Student: The target is a TlpA family protein disulfide reductase from Saprospirales.

Target sequence: MLLEKSLPCFLLLTLFAINCSGPSRTASVPAKPSDPNERLAKIKMTDLNGQPVSLKDFAGKPIFLNFWATWCGPCVNEMPSVEKASKLFKDDIVFLAVSDESPALIKSYVKKNKFSFNFAHLDVTYLDVYVKVLPTTLLIDGKGQLVEEEEGFRNWMDADSQEKLKSLIKK

Starting minibinder sequence: MTKEELEELKEKLEKVKTYKELHKVLYEFNKKYGYWFSVKFGDDGSAEIYVYDPEKDEYELVAEKEPLEN

Computed backbone of the complex, before any changes:
Amino acid sequence: MLLEKSLPCFLLLTLFAINCSGPSRTASVPAKPSDPNERLAKIKMTDLNGQPVSLKDFAGKPIFLNFWATWCGPCVNEMPSVEKASKLFKDDIVFLAVSDESPALIKSYVKKNKFSFNFAHLDVTYLDVYVKVLPTTLLIDGKGQLVEEEEGFRNWMDADSQEKLKSLIKK
Amino acid sequence: MTKEELEELKEKLEKVKTYKELHKVLYEFNKKYGYWFSVKFGDDGSAEIYVYDPEKDEYELVAEKEPLEN
């Protein structure tokens, strides 16, 4: 049975003919720090009552740091599983969700959905802290070290996620 | 999303120059029409804006932005 073989050759020619070596790069984007602690130090937050919040305020405990927004479909879709995980690990992991939206808007969202974990306002842009996708979750161990970055939707109650959270405690 | 709503979104996004302006447009459009968004930033600070299509159960790219300021 002989089925066609004509397409692969055209792809090679197309790649050479394009020769898209044109340098359209912009040099204005800062490189992510090689030291993850420099990145974490750039994260400036305000709680829903207008008080500053720092990751250092939770020293000694692992932190689940979630970047989200109310207009972000995948963010909102994962929130129920984040709530369940936050109850399961309530004594072991600090769960904190941060959005660049106003504290009043965040507070209204939390009240409507009856979420029981922590929320804060992000005082810088997501890109200032190298968050390129929403949702993004940073897992920080009890020594303050960034150990995991998860981009995109996740069911935080599935087996793989639960293992990640358990290992965060153990470090 | 209706054709007219999509054109409104694209028109507002063309005027966006900063990340704050981008997020404000997405928030206002979500509140006004109930659409859900996803955004992906490139290493150069460019942005791809996706809107959820409930009929296809997928996010579709609707706009691309040159690197934004701020």
């Amino acid at each position: 049975m002989l089925l066609e073989k004509s397409l692969p050759c055209f792809l090679l020619l197309t790649l050479f003919a394009i020769n898209c070596s044109g340098p359209s790069r912009t040099a204005s984007v800062p490189a992510k720090p090689s030291d993850p602690n420099e990145r974490l130090a750039k994260i400036k937050m305000t709680d829903l009552n207008g008080q500053p919040v720092s990751l250092k305020d939770f020293a000694g405990k692992p932190i689940f740091l979630n970047f989200w927004a109310t207009w972000c479909g995948p963010c909102v879709n994962e929130m129920p599983s984040v709530e369940k995980a936050s109850k399961l690990f309530k004594d072991d992991i600090v769960f904190l969700a941060v959005s660049d939206e106003s504290p009043a808007l965040i507070k209204s969202y939390v009240k409507k959905n009856k979420f029981s974990f922590n929320f804060a306002h992000l005082d810088v842009t997501y890109l200032d802290v190298y968050v390129k996708v929403l949702p993004t979750t940073l897992l920080i161990d009890g020594k303050g070290q960034l150990v995991e970055e998860e981009e995109g939707f996740r069911n935080w109650m599935d087996a793989d996620s639960q293992e990640k959270l358990k290992s965060l405690i153990k470090k | 999303m209706t054709k007219e709503e999509l054109e409104e979104l694209k028109e507002k996004l063309e005027k966006v120059k900063t990340y704050k302006e981008l997020h404000k447009v997405l928030y206002e459009f979500n509140k006004k029409y109930g659409y859900w968004f996803s955004v992906k930033f490139g290493d150069d600070g460019s942005a791809e804006i996706y809107v959820y299509d409930p009929e296809k159960d997928e996010y579709e790219l609707v706009a691309e932005k040159e690197p934004l300021e701020n």

All structures and binding outcomes here are computed predictions, not measurements.

What does Ser38→His do in the binder's first strand?

Tutor: The predicted effect is neutral, so the parent sequence keeps serine. Ser38 grazes the target's Pro74 and Leu134, while the larger histidine rests against Pro74 without evident benefit.

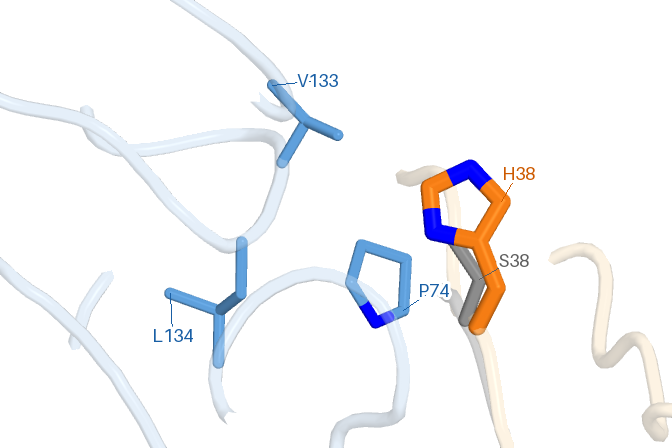
Ser38→His, with the old side chain gray, the new one orange, and target residues Pro74, Val133 and Leu134 blue. These views use one predicted model apiece and draw its polar contacts as dashes; the discussion ignores those that don't recur across predictions.

Student: What about Lys40→Glu, on the same strand?

Tutor: It is expected to enhance affinity and joins the parent sequence. Lysine brushes the target's Lys132 and Val133, and glutamate brushes only Lys132. The likely benefit is electrostatic, since a negative charge replaces a positive one beside a target lysine, although no salt bridge appears.

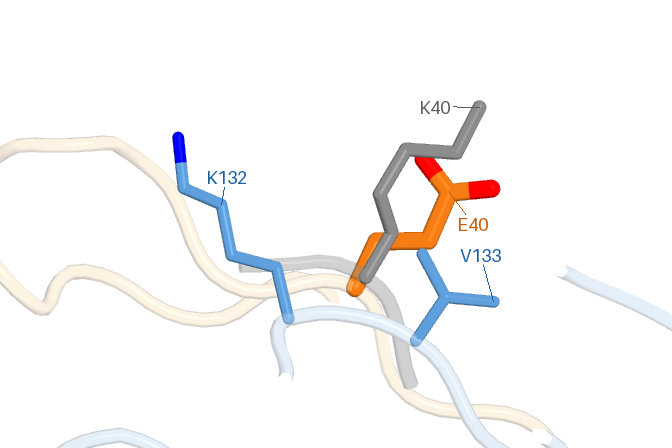
Lys40→Glu beside target Lys132 and Val133.

Student: And Asp43→Ile, in a binder loop?

Tutor: This variant is less likely to bind, by the model, so aspartate stays. Asp43 makes a salt bridge with the target's Lys132 and a backbone hydrogen bond with its Val29. Isoleucine loses both and only skims Val29.

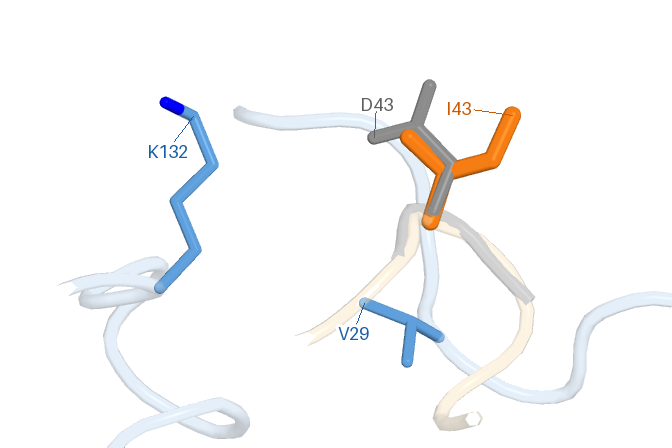
Asp43→Ile with target Val29 and Lys132.

Student: How does the loop substitution Leu68→Ala fare?

Tutor: It is inferior by the score and is dropped. Neither side chain holds a lasting contact with the target. Elsewhere, binder Asp44 gains contact with target Ala27, while binder Asn70 stops resting on target Thr125, so the effect may be indirect.

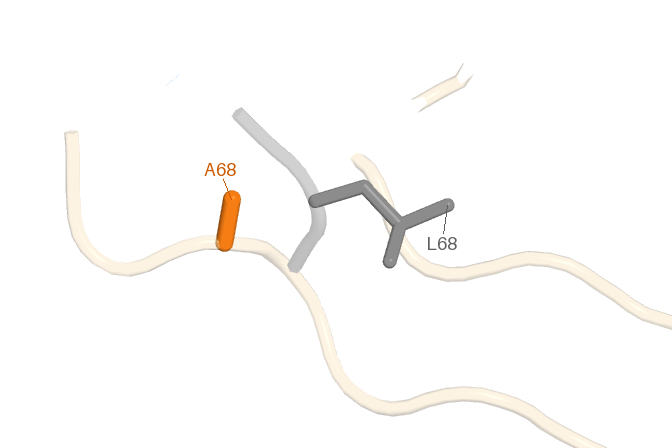
Leu68→Ala, with no target residue close enough to draw.

Student: What happens with Asp43→Leu?

Tutor: It is predicted to destabilize the complex, and the parent sequence stands. Like isoleucine, leucine gives up the salt bridge to target Lys132 and the backbone bond to target Val29. Together, the two variants suggest that a hydrophobic side chain cannot replace this charge pairing.

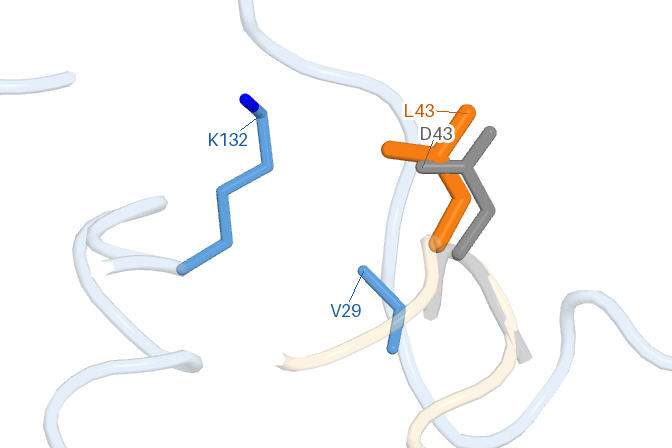
Asp43→Leu near target Val29 and Lys132.

Student: Suppose His23→Ile, Tyr27→Leu and Asn30→Ile in the second helix come with Val39→Ile in the first strand?

Tutor: The predicted effect is strongly negative, and the set is discarded. In the parent sequence, His23, Asn30 and Val39 all lie against the target's Trp71. His23 also contacts target Tyr126 and hydrogen-bonds to target Asp100, while Tyr27 meets target Leu105. The variant cannot be placed reliably on the target, so its contacts are unknown and no single substitution can be blamed.

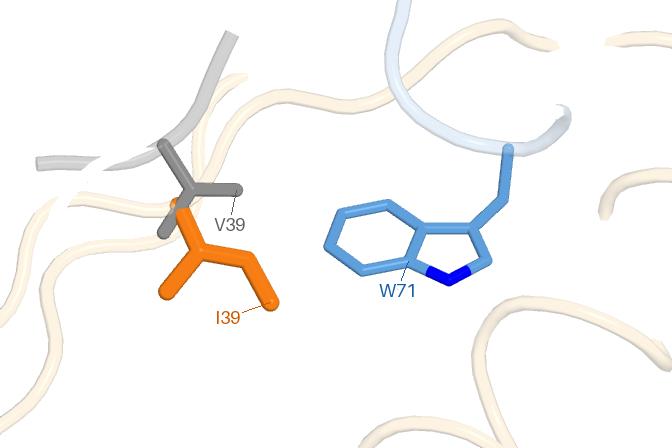
Val39→Ile beside target Trp71.

Student: How about Tyr19→Arg, His23→Leu, Tyr27→Leu and Trp36→Asn together?

Tutor: They are expected to reduce affinity greatly and are not kept. Besides changing helix positions 23 and 27, they remove the second helix's Tyr19 ring from target Thr125 and Leu127, and the first strand's Trp36 ring from target Gly73 and Val76. Losing so much aromatic surface may be the cause, but no dependable bound arrangement emerges to check that against.

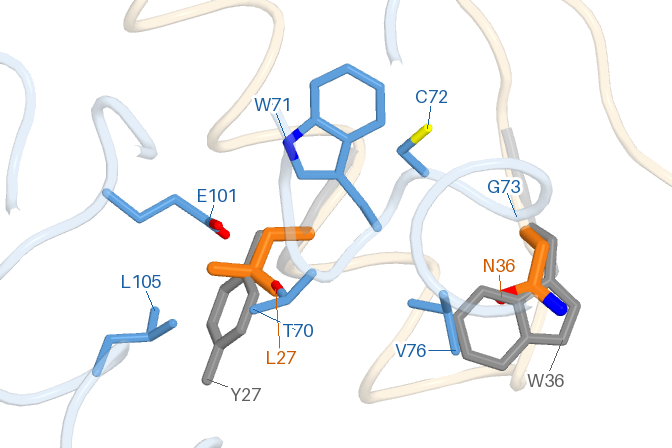
Trp36→Asn and Tyr27→Leu, laid onto the earlier design's pose, with target residues including Trp71, Gly73, Val76 and Leu105.

Student: What does Pro67→Ile do, in the loop near the binder's end?

Tutor: It is about level by the score, so proline remains. Pro67 only grazes target Ala27, and isoleucine finds no consistent partner, which fits a peripheral position.

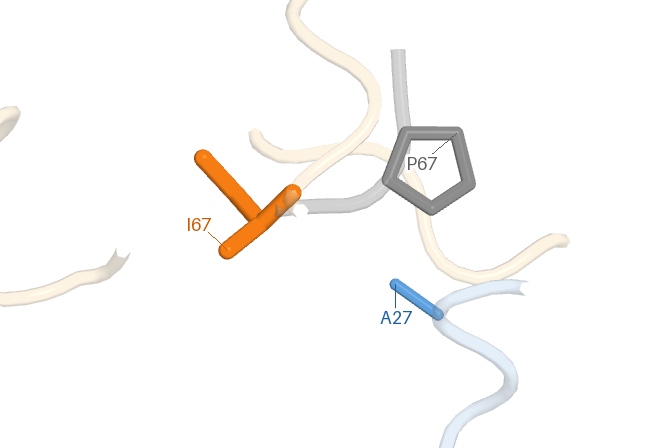
Pro67→Ile near target Ala27.

Student: And Tyr27→Ser, Gly45→Trp, Tyr59→Val and Asn70→Tyr?

Tutor: The combination is inferior by the score and is set aside. In the second strand, Trp45 spreads over the target's Val29, Leu127, Tyr130, Val131 and Lys132, where glycine hardly reaches the surface. Binder Trp36 also gains contact with target Trp71.

However, Ser27 loosens the contact with target Leu105, and Val59 in the third strand loses target Pro74. Tyr70 leans on target Asp128, but lacks asparagine's hydrogen bond to it and its contact with target Thr125. These losses may outweigh the added surface, though the individual effects cannot be separated.

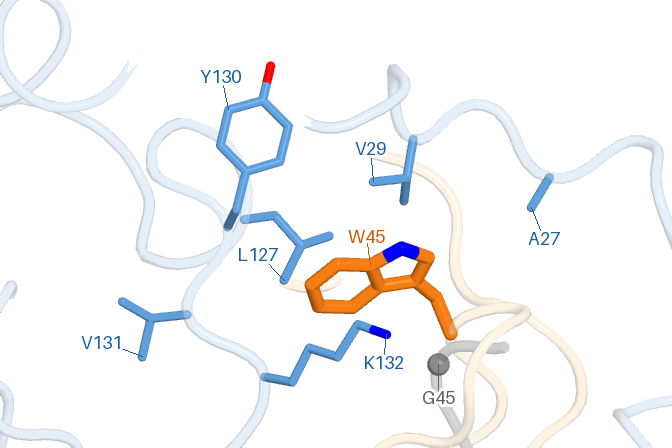
Gly45→Trp with target residues including Val29, Leu127, Tyr130, Val131 and Lys132.

Student: What does His23→Ile do alone?

Tutor: It is predicted to stabilize the complex and enters the parent sequence. Isoleucine gives up the hydrogen bond to target Asp100 and the contact with target Tyr126, but stays against target Trp71. Binder Trp36 now reaches Trp71 too, while binder Asn70 loses its packing against target Thr125. A nonpolar neighbor plausibly suits the indole ring better than histidine does. This substitution also belongs to an earlier rejected set, so a group's outcome need not describe each member.

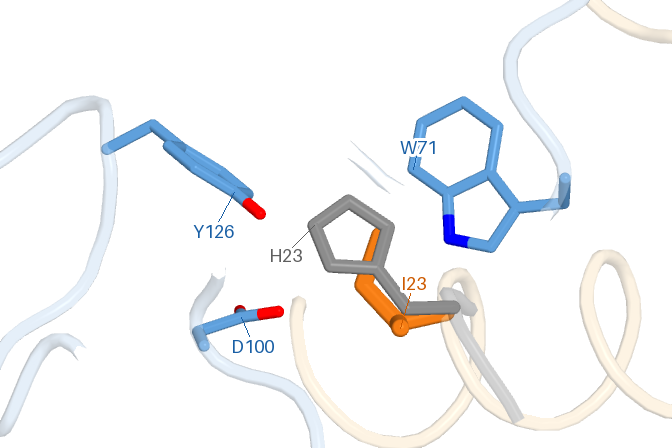
His23→Ile with target Trp71, Asp100 and Tyr126.

Student: What about Tyr19→Lys, one helical turn away?

Tutor: That variant is far less likely to bind, by the model, and tyrosine stays. In the current parent sequence, Tyr19 hydrogen-bonds to the target's Asp100 and lies against its Thr125 and Tyr126. Lysine contacts Thr125 and Leu127 without pairing with Asp100. Binder Asp43 and Asn70 gain contacts with target Val29 and Thr125, respectively, but these apparently do not compensate. A charge may be poorly suited to this partly hydrophobic patch.

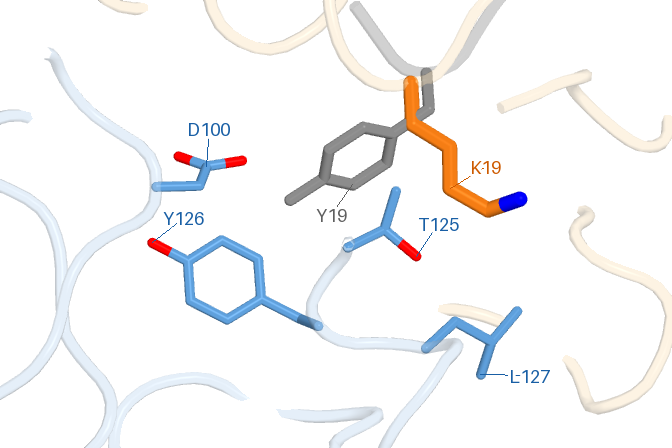
Tyr19→Lys with target Asp100, Thr125, Tyr126 and Leu127.

Student: And Tyr19→Arg by itself?

Tutor: Again the predicted effect is strongly negative, leaving the parent sequence unchanged. Arginine loses tyrosine's contacts with target Asp100, Thr125 and Tyr126 and settles on nothing else. That strengthens the inference that positive charge is unwelcome here, despite the nearby aspartate.

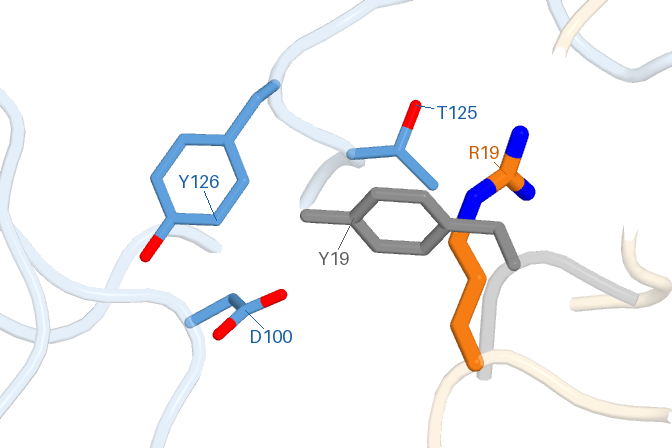
Tyr19→Arg with target Asp100, Thr125 and Tyr126.

Student: How does Ser38→His fare on the present parent sequence?

Tutor: Now it is expected to reduce affinity, so it is not adopted. Serine skims target Pro74, and histidine adds only glancing contacts with target Val133 and Leu134. These do not explain the decline, but the earlier neutral result suggests that the surrounding sequence matters.

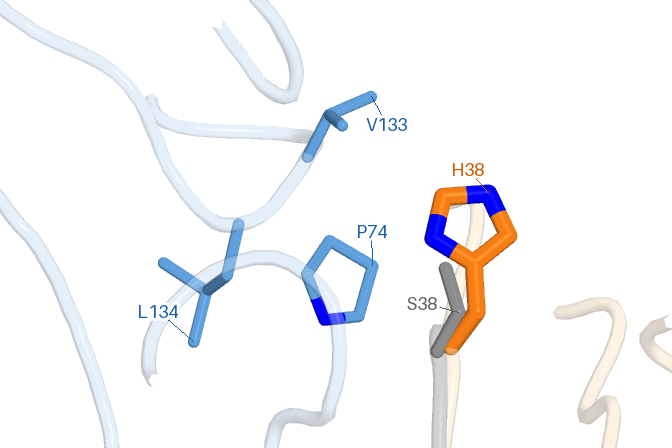
Ser38→His beside target Pro74, Val133 and Leu134.

Student: What if Tyr19→Ile, Tyr35→Val, Ser38→His and Val39→Leu come together?

Tutor: This variant is far superior by the score, and all four pass into the parent sequence. Ile19 trades tyrosine's contacts, including the bond to target Asp100, for a hydrophobic contact with target Leu127. Leu39 lies against target Trp71 as valine does, with a longer side chain. Loop position 35 still only brushes Trp71, and His38 lightly touches the target's Pro74, Val133 and Leu134. A better nonpolar fit at 19 and 39 is plausible, but no variant isolates either substitution.

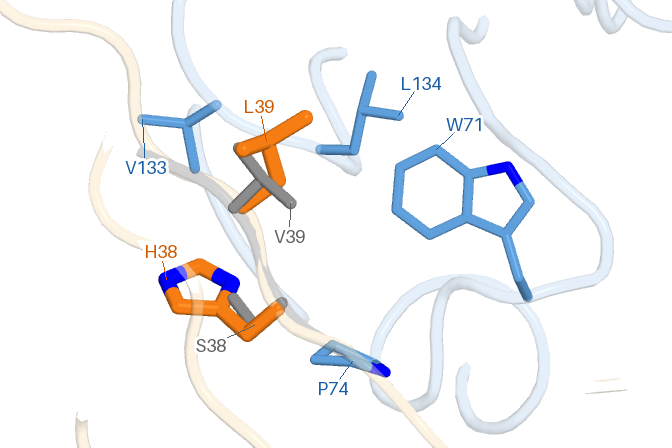
Val39→Leu and Ser38→His with target Trp71, Pro74, Val133 and Leu134.

Student: What comes of Leu26→Glu, Tyr27→Phe, Asp44→Asn and Asn70→Asp?

Tutor: They are predicted to destabilize the complex severely, and none is retained. In the parent sequence, helix residues Leu26 and Tyr27 meet target Trp71 and Leu105, respectively. In the loops, Asp44 grazes target Val29, and Asn70 hydrogen-bonds to target Thr125 and Asp128. Putting a carboxylate against Trp71 could be costly, but the variant's placement is too uncertain to identify a cause.

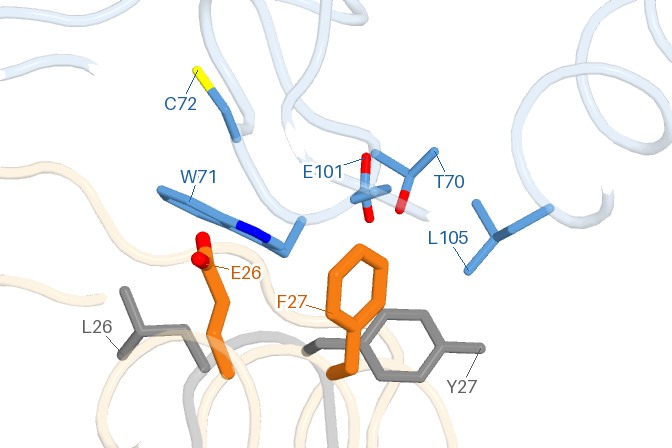
Tyr27→Phe and Leu26→Glu, laid onto the earlier design's pose, with target residues including Trp71, Glu101 and Leu105.

Student: What about Phe37→Leu, in the first strand?

Tutor: It is expected to reduce affinity sharply, so phenylalanine stays. Both residues form backbone hydrogen bonds with the target's Trp71 and Gly73, and both rest against Trp71. The contacts therefore do not explain the drop, though the aromatic ring may fit the indole in a way leucine cannot.

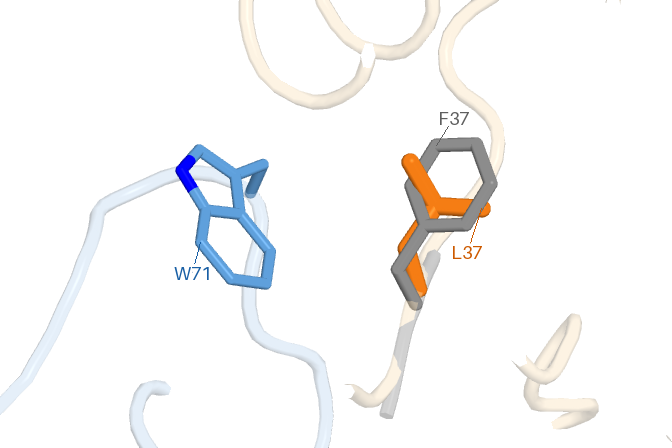
Phe37→Leu beside target Trp71.

Student: And Leu26→His, Asn30→Arg, Glu40→Asp and Phe41→His?

Tutor: By the model, this variant is much less likely to bind, and it is rejected. In the parent sequence, Leu26 and Asn30 adjoin target Trp71, and Glu40 skims target Lys132 and Val133. Phe41, in the first strand, lies against target Leu127 and Lys132 and shares a backbone hydrogen bond with the latter. More polar side chains at 26 and 41 may spoil hydrophobic packing, but without a trustworthy bound structure that remains a guess.

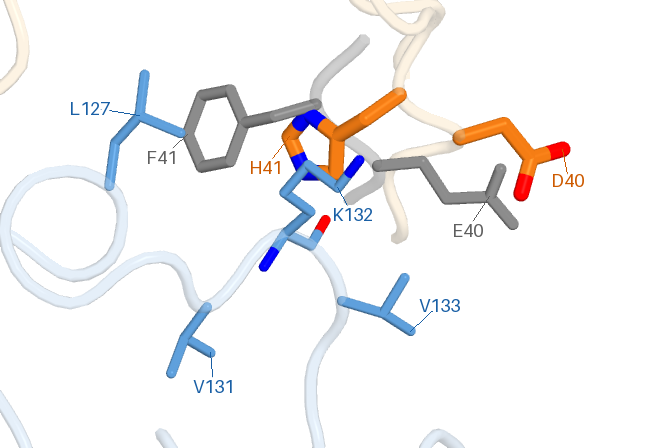
Phe41→His and Glu40→Asp, laid onto the earlier design's pose, with target Leu127, Val131, Lys132 and Val133.

Student: Which design is best overall?

Tutor: It is the one carrying Tyr19→Ile, His23→Ile, Tyr35→Val, Ser38→His, Val39→Leu and Lys40→Glu. It is far superior to the start by the score, and its interface is predicted with confidence.

Final sequence: MTKEELEELKEKLEKVKTIKELIKVLYEFNKKYGVWFHLEFGDDGSAEIYVYDPEKDEYELVAEKEPLEN

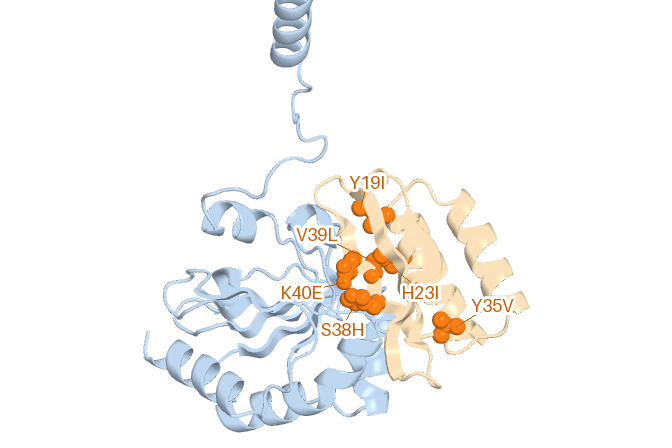
The whole final complex, with the target pale blue, the binder pale orange, and side chains that differ from the start as orange spheres.

Student: So what does this target want from a binder?

Tutor: The predictions favor a largely nonpolar cradle for the target's Trp71, built from binder Ile23, Leu26, Trp36, Phe37 and Leu39, with Asn30 alongside. Isoleucine is preferred to histidine at 23, and phenylalanine strongly to leucine at 37. Hydrophobic Ile19 and Phe41 cover target Leu127, while the rings of Tyr27 and Tyr59 meet target Leu105 and Pro74.

The favored design also anchors its first strand by backbone hydrogen bonds, from Phe37 to target Trp71 and Gly73 and from Phe41 to target Lys132. Acidic side chains at binder positions 40 and 43 complement that lysine, and Asn70 hydrogen-bonds to target Thr125 and Asp128.

The predictions disfavor positive charge at binder position 19 and aliphatic replacements for Asp43. Polar replacements at 26, 36 and 41 also look risky, although that evidence comes only from combined substitutions.